User: The target is PTS lactose/cellobiose transporter subunit IIA from Entomospira.

Target sequence: MSEELNLEEAIFTIIASAGEARGKVFEAMSLAEAGKIGEAKARYAEADTELHAAHKIQTGFIQQESGGNPVEISMLFLHAQDHLMTAISEKALTEKIINLHAKVADLDARLRALEGK

Starting minibinder: SRRAVRRLRRTLRRAEDRHDELVADYENYDGDDGSERAMKQHKAQDGFDVIVALLALERAVRKGTITADRLNEKLDIAEGQLAAL

Folding the sequences together gives this model.
Amino acid sequence: MSEELNLEEAIFTIIASAGEARGKVFEAMSLAEAGKIGEAKARYAEADTELHAAHKIQTGFIQQESGGNPVEISMLFLHAQDHLMTAISEKALTEKIINLHAKVADLDARLRALEGK
Amino acid sequence: SRRAVRRLRRTLRRAEDRHDELVADYENYDGDDGSERAMKQHKAQDGFDVIVALLALERAVRKGTITADRLNEKLDIAEGQLAAL
């Protein structure tokens, strides 16, 4: 089947996938704040999967333009691109936040062990 | 089909109404919890993003470039995201 996403469907898909990723990123941060590091990492991995799908579509438009066939730019298209880049940045920061909370949870466990002596 | 287009328009109205609620919730927050304030702002932004995604589908319908089956598939996704807000 040669059904390539038209521009409007690609815009929808980028926004929807980035939105799913952002939701999972925020959930991962909440889990990490609660000390549930394993669950946070699992949710983070799900977010990464969603963003990969959206990024592939963006890469496809960039390759199409470099081949001489630029897509029509509209406010809808710009919003999708902005949303994707924002979600990518948020995901990268979330990984650092999860790692920070993992260190806090480890230090807390070690402190409690000392206090229980 | 006409049913899928009616569904799109109904979903868009619901998204607009929900977005208004989320914006009001953010704007009416008078607490001093920066994390809670940021969460309300994030939800309002997500509500706007659902609207923009639905507007892209409306443009595809106007251009005749989306089938009813693909439109319904995308609407299932958008409605799920709206329900989570």

All structures and binding outcomes here are computed predictions, not measurements.

Do the binder edits L57E and R70L together loosen its hold on the target?

Expert: Yes, the predicted hold is far weaker, so the starting design remains the baseline. There, L57 on the binder's helix 2 rests against target F12, and R70 on helix 3 forms a salt bridge with target E9. The variant cannot be placed reliably, so its contacts are unknown. Putting a charge beside an aromatic ring and removing a charge pair could both hurt.

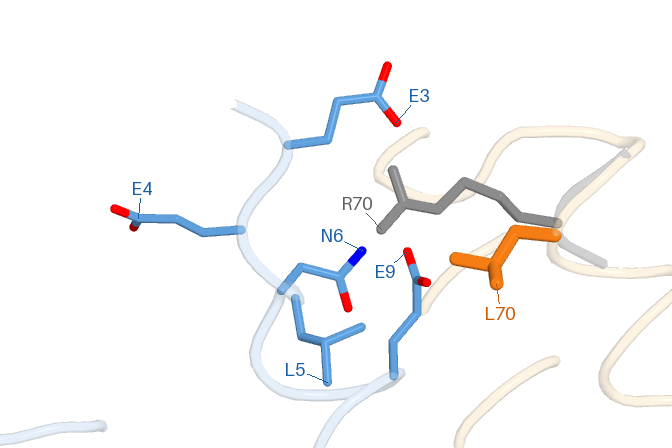
R70L, with the variant overlaid on the earlier pose, showing the old side chain in gray, the new one in orange and target residues including L5, N6 and E9 in blue. In every panel, a dashed line is a polar contact in that particular model; the text goes by what most predictions agree on, which may be fewer bonds.

User: Does the binder bind the target better with D46N?

Expert: Yes, it is predicted to bind better, and D46N joins the baseline. On helix 2, D46 forms a salt bridge with target R22, whereas the similarly sized but neutral N46 makes a hydrogen bond to it. Binder D49 also pairs with that arginine, so a second acid close by may cost more to bury than it returns.

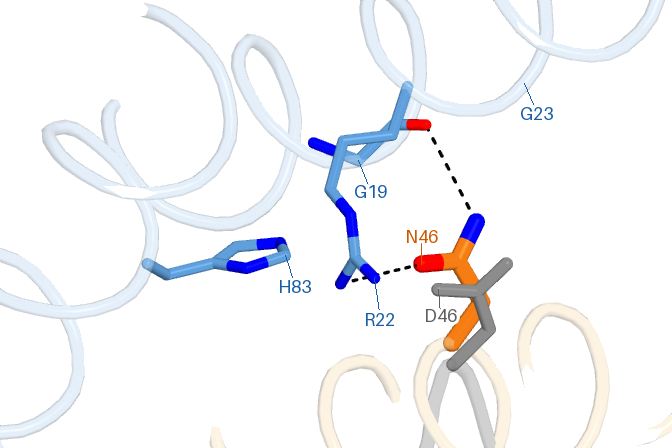
D46N beside target G19, R22, G23 and H83.

User: If H42F were the only difference from the baseline, would binding remain the same?

Expert: Yes, predicted binding is about the same, and H42 stays. This helix 2 histidine lies against target R22 and F26. Phenylalanine keeps both contacts and reaches target G23, while binder Q45 gains a hydrogen bond to target R22. The additions bring no clear benefit.

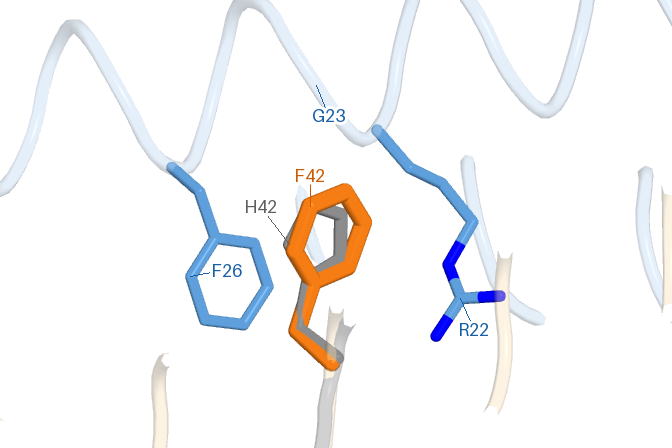
H42F beside target R22, G23 and F26.

User: Do N46Q and L57K weaken the binder's hold?

Expert: Yes, the modelled hold is greatly reduced, and neither edit is kept. In the baseline, N46 hydrogen-bonds to target R22 and L57 touches target F12, but the variant has no dependable pose to compare. Both variants with a charge at binder position 57 fare badly, suggesting that it needs a nonpolar side chain, though each carries a second edit.

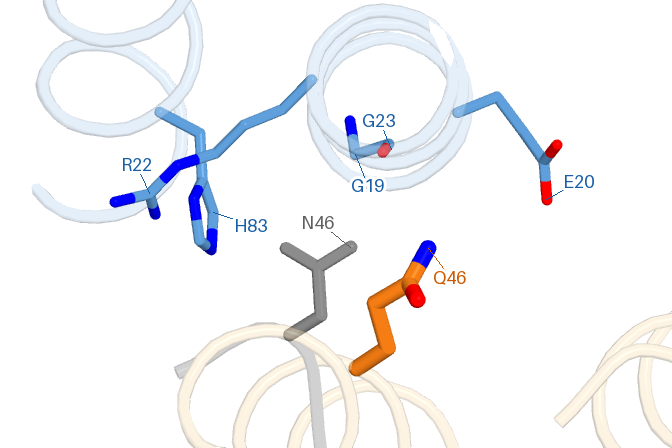
N46Q near target G19, E20, R22 and H83.

User: Is binding better with D49S and K74Y?

Expert: Yes, computed binding improves, and both edits join D46N in the baseline. On helix 2, S49 gives up the aspartate's salt bridge to target R22 but keeps the hydrogen bonds to target H79 and H83. On helix 3, Y74 replaces the lysine's salt bridge to target E9 with a hydrogen bond and still lies against E9 and F12. Binder Q45 gains a hydrogen bond to target R22, while binder I66 loses touch with target E9.

Serine may serve the histidines without burying a charge, and tyrosine may suit the neighboring aromatic ring, but neither edit can be credited alone.

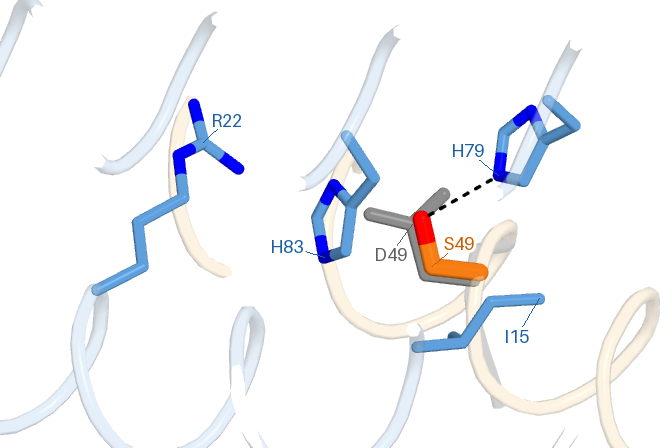
D49S among target I15, R22, H79 and H83.

User: With A56L as the only change, would binding stay the same?

Expert: No, it is predicted to fall sharply, so A56 stays. This helix 2 alanine sits against target I11. Leucine also reaches target E8 and L76, but binder N46 loses its hydrogen bond to target R22, and binder R59 loses contact with target L76. The larger side chain probably disturbs a close fit between the helices.

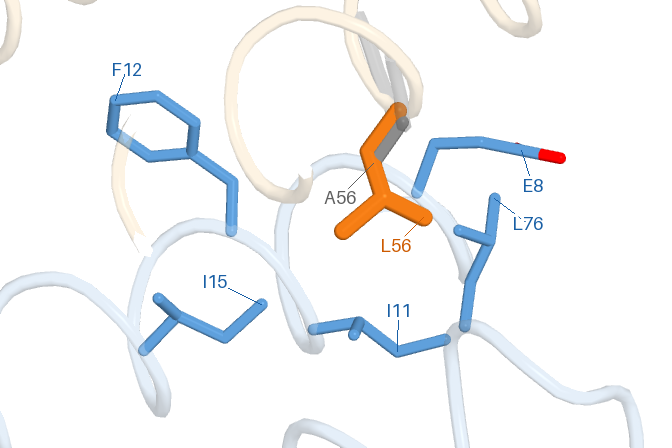
A56L among target E8, I11, F12, I15 and L76.

User: Does H42Y reduce how well the binder holds on?

Expert: No, the predicted hold is essentially unaffected, and the baseline stands. Like phenylalanine, tyrosine keeps the histidine's contacts with target R22 and F26 and adds G23. Binder S49 also settles against target H79. Position 42 seems to accept any of these rings about equally.

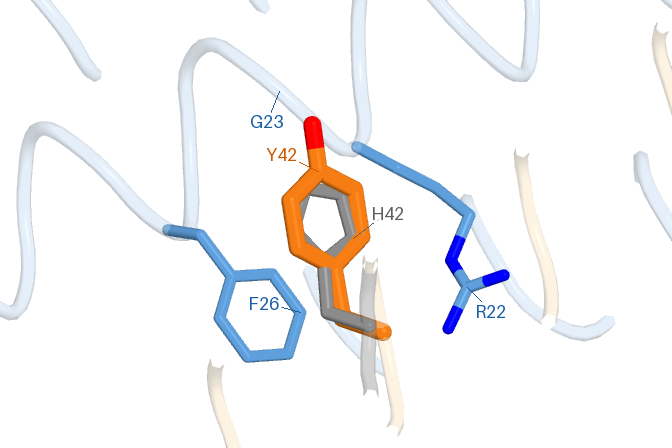
H42Y beside target R22, G23 and F26.

User: Does the variant with R59N and I66T bind better?

Expert: No, it is expected to bind about the same, so neither edit is carried forward. On helix 2, N59 still touches target E8 but loses the arginine's salt bridge to it and the contact with target L76. In the binder's loop, I66 has no consistent partner, whereas T66 hydrogen-bonds to target E9. Binder S49 also gains packing against target H79. The gains and losses may cancel, or each may matter little.

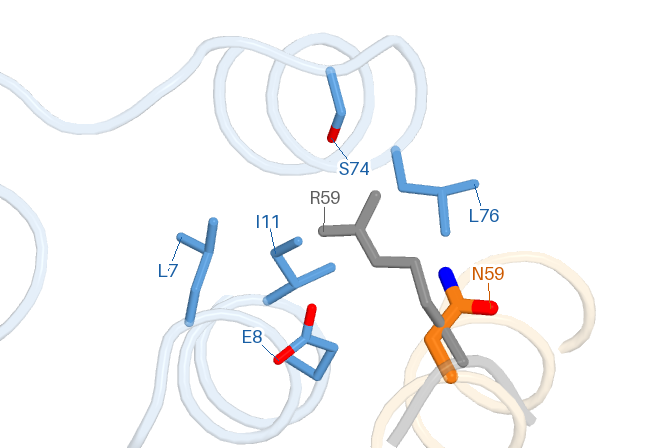
R59N near target L7, E8, I11 and L76.

User: If only V52I and Y74D differed from the baseline, would binding be unchanged?

Expert: No, predicted binding drops steeply, and both edits are discarded. On helix 2, I52 touches target I15, L76 and H79, just as valine does. D74 still touches target F12, but it loses the tyrosine's hydrogen bond to target E9 and puts a negative charge next to that glutamate. Repulsion is the likelier cause, although the added bulk at position 52 cannot be excluded.

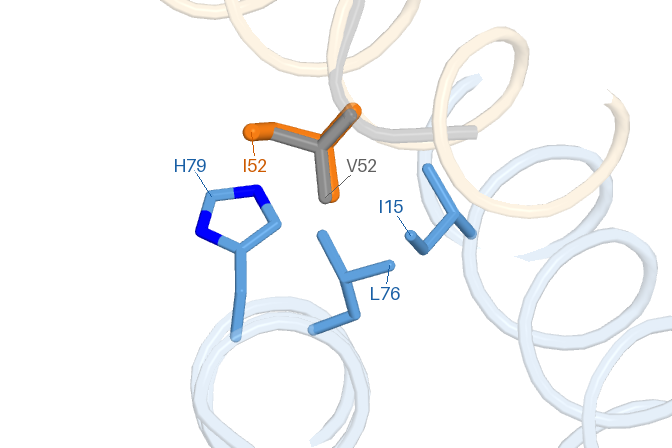
V52I beside target I15, L76 and H79.

User: Do A56M and R70N loosen the hold?

Expert: Yes, the computed hold is much weaker, leaving the baseline as it is. Like leucine, M56 extends beyond target I11 to E8 and L76. N70 makes a hydrogen bond to target E9 in place of a salt bridge. Binder I66 gains contact with target E9, but S49 loses its hydrogen bond to target H79, and R59 no longer touches target L76. Crowding and the lost charge pair may both contribute.

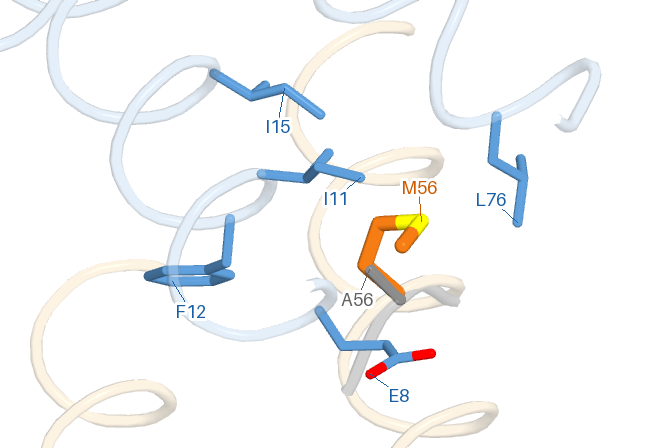
A56M among target E8, I11, F12, I15 and L76.

User: Do A56N and I77W improve binding?

Expert: No, predicted binding is far worse, and neither is kept. N56 retains the contact with target I11 and adds packing on E8 and a hydrogen bond to its backbone. On helix 3, I77 touches target F12, while W77 also reaches A16 and hydrogen-bonds to E20. Binder T65 gains a hydrogen bond to target E8 too.

However, binder A78 comes away from target F12, and binder Q81 loses both its packing and its hydrogen bond at target A16. The larger residues may win new contacts by displacing better ones.

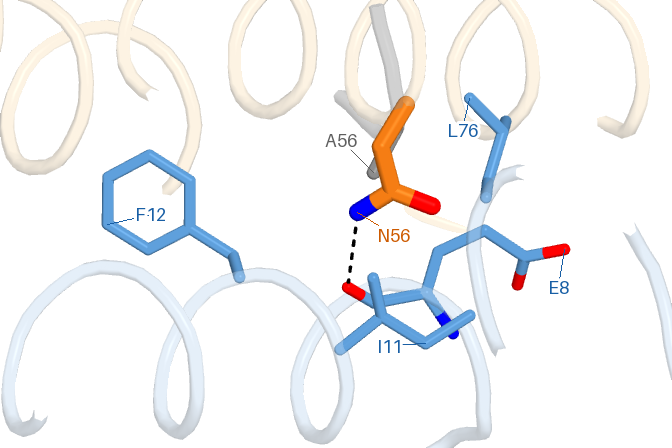
A56N near target E8, I11, F12 and L76.

User: Would binding hold steady with just S49N and A78L?

Expert: No, modelled binding decreases greatly, so the baseline stands. N49 keeps the serine's hydrogen bonds to target H79 and H83, and L78 on helix 3 touches target F12 as alanine does. Binder Q81 loses its packing against target A16, which hardly explains so large a drop. Both edits add bulk, perhaps where there is little room.

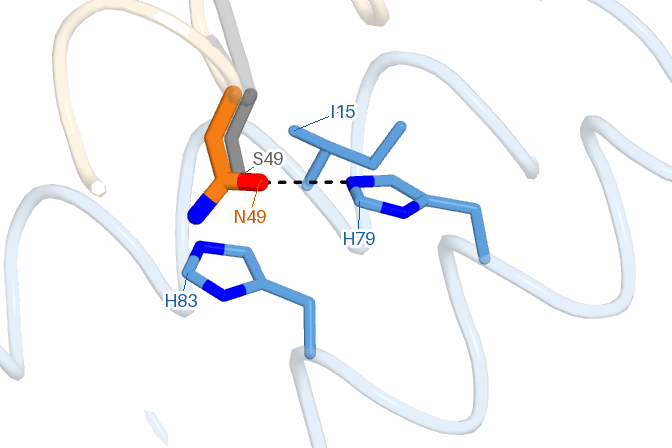
S49N beside target I15, H79 and H83.

User: Is the hold reduced by S35Q and Q45A?

Expert: Yes, it is predicted to be far weaker, and both helix 2 edits are dropped. S35 hydrogen-bonds to target E33, whereas Q35 bonds to target S30. Q45 lies against target R22 and hydrogen-bonds to it, while A45 makes no lasting contact. Binder N46 also loses its hydrogen bonds to target R22 and the G19 backbone, and binder S49 loses its bond to target H79. These polar contacts appear to depend on one another, though either edit could be what unsettles them.

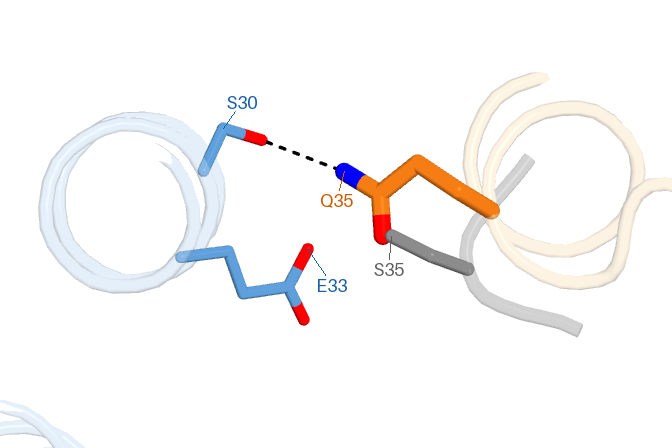
S35Q beside target S30 and E33.

User: Does the binder do better with A56G?

Expert: No, its computed binding is far worse, and alanine stays. Glycine loses the contact with target I11 and only grazes E8 and L76, while binder R59 also loses target L76. Since leucine hurts too, the site probably needs a methyl group to fill it and has room for little more. Glycine may also make the helix less stable.

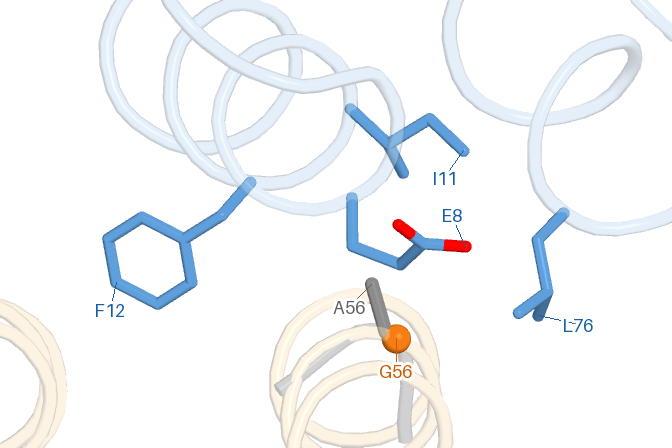
A56G near target E8, I11, F12 and L76.

User: If R70Y were the sole edit, would binding remain the same?

Expert: No, it is expected to decrease, so R70 is retained. Arginine forms a salt bridge with target E9, which tyrosine scarcely brushes. With no second edit involved, this supports a role for the positive charge here.

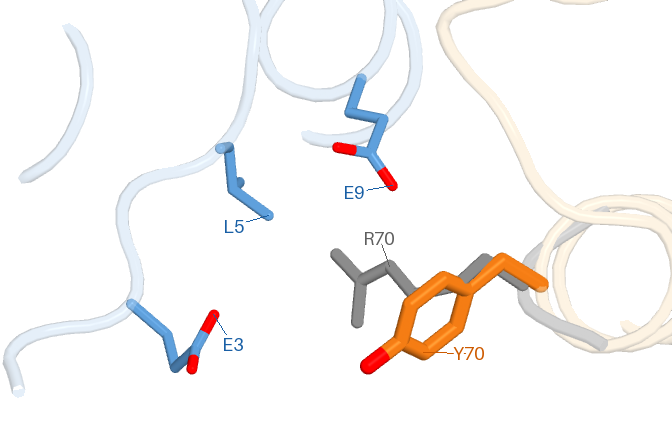
R70Y near target E3, L5 and E9.

User: Does I77V weaken the hold on the target?

Expert: No, the predicted hold is about the same, and the baseline keeps I77. Both side chains rest against target F12, so the extra carbon of isoleucine seems dispensable.

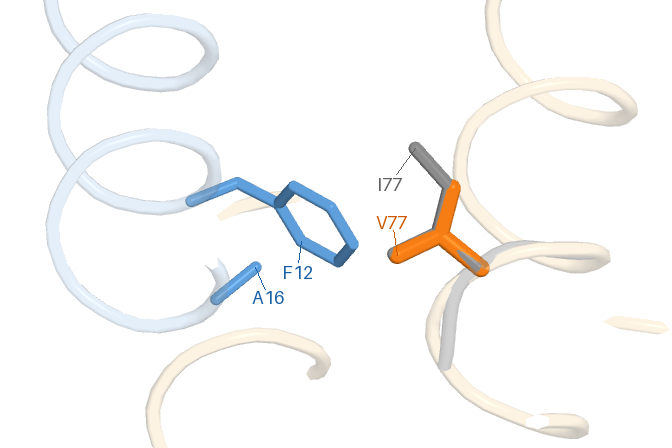
I77V beside target F12 and A16.

User: Which design is best overall, and what does this target want from a binder?

Expert: The best carries D46N, D49S and K74Y. It is predicted to bind far better than the starting design, and its interface is modelled with confidence.

Final sequence: SRRAVRRLRRTLRRAEDRHDELVADYENYDGDDGSERAMKQHKAQNGFSVIVALLALERAVRKGTITADRLNEYLDIAEGQLAAL

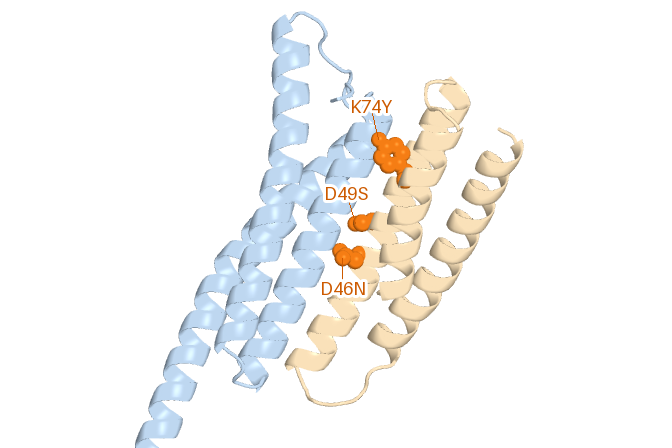
The whole final complex, with the target pale blue, the binder pale orange and the side chains changed by D46N, D49S and K74Y as orange spheres.

Around target R22, H79 and H83, the predictions favor neutral hydrogen-bonding side chains, supplied by binder Q45, N46 and S49. Against target I11, F12 and I15, they favor a close nonpolar fit from binder V52, A53, A56, L57, I77 and A78, with the clearest preference being alanine at 56. Near target E9, they favor arginine at binder position 70 and, at least alongside S49, tyrosine at 74. Binder position 42 accepts histidine, phenylalanine or tyrosine, and 77 accepts valine.

They argue against enlarging or removing the side chain at 56 and against losing the salt bridge at 70. Less certainly, because the evidence comes from paired edits, they disfavor a charge at 57, an acid at 74, extra bulk at 49, 77 or 78, and trimming Q45. Overall, they favor preserving the close fit and the polar network over simply adding contacts.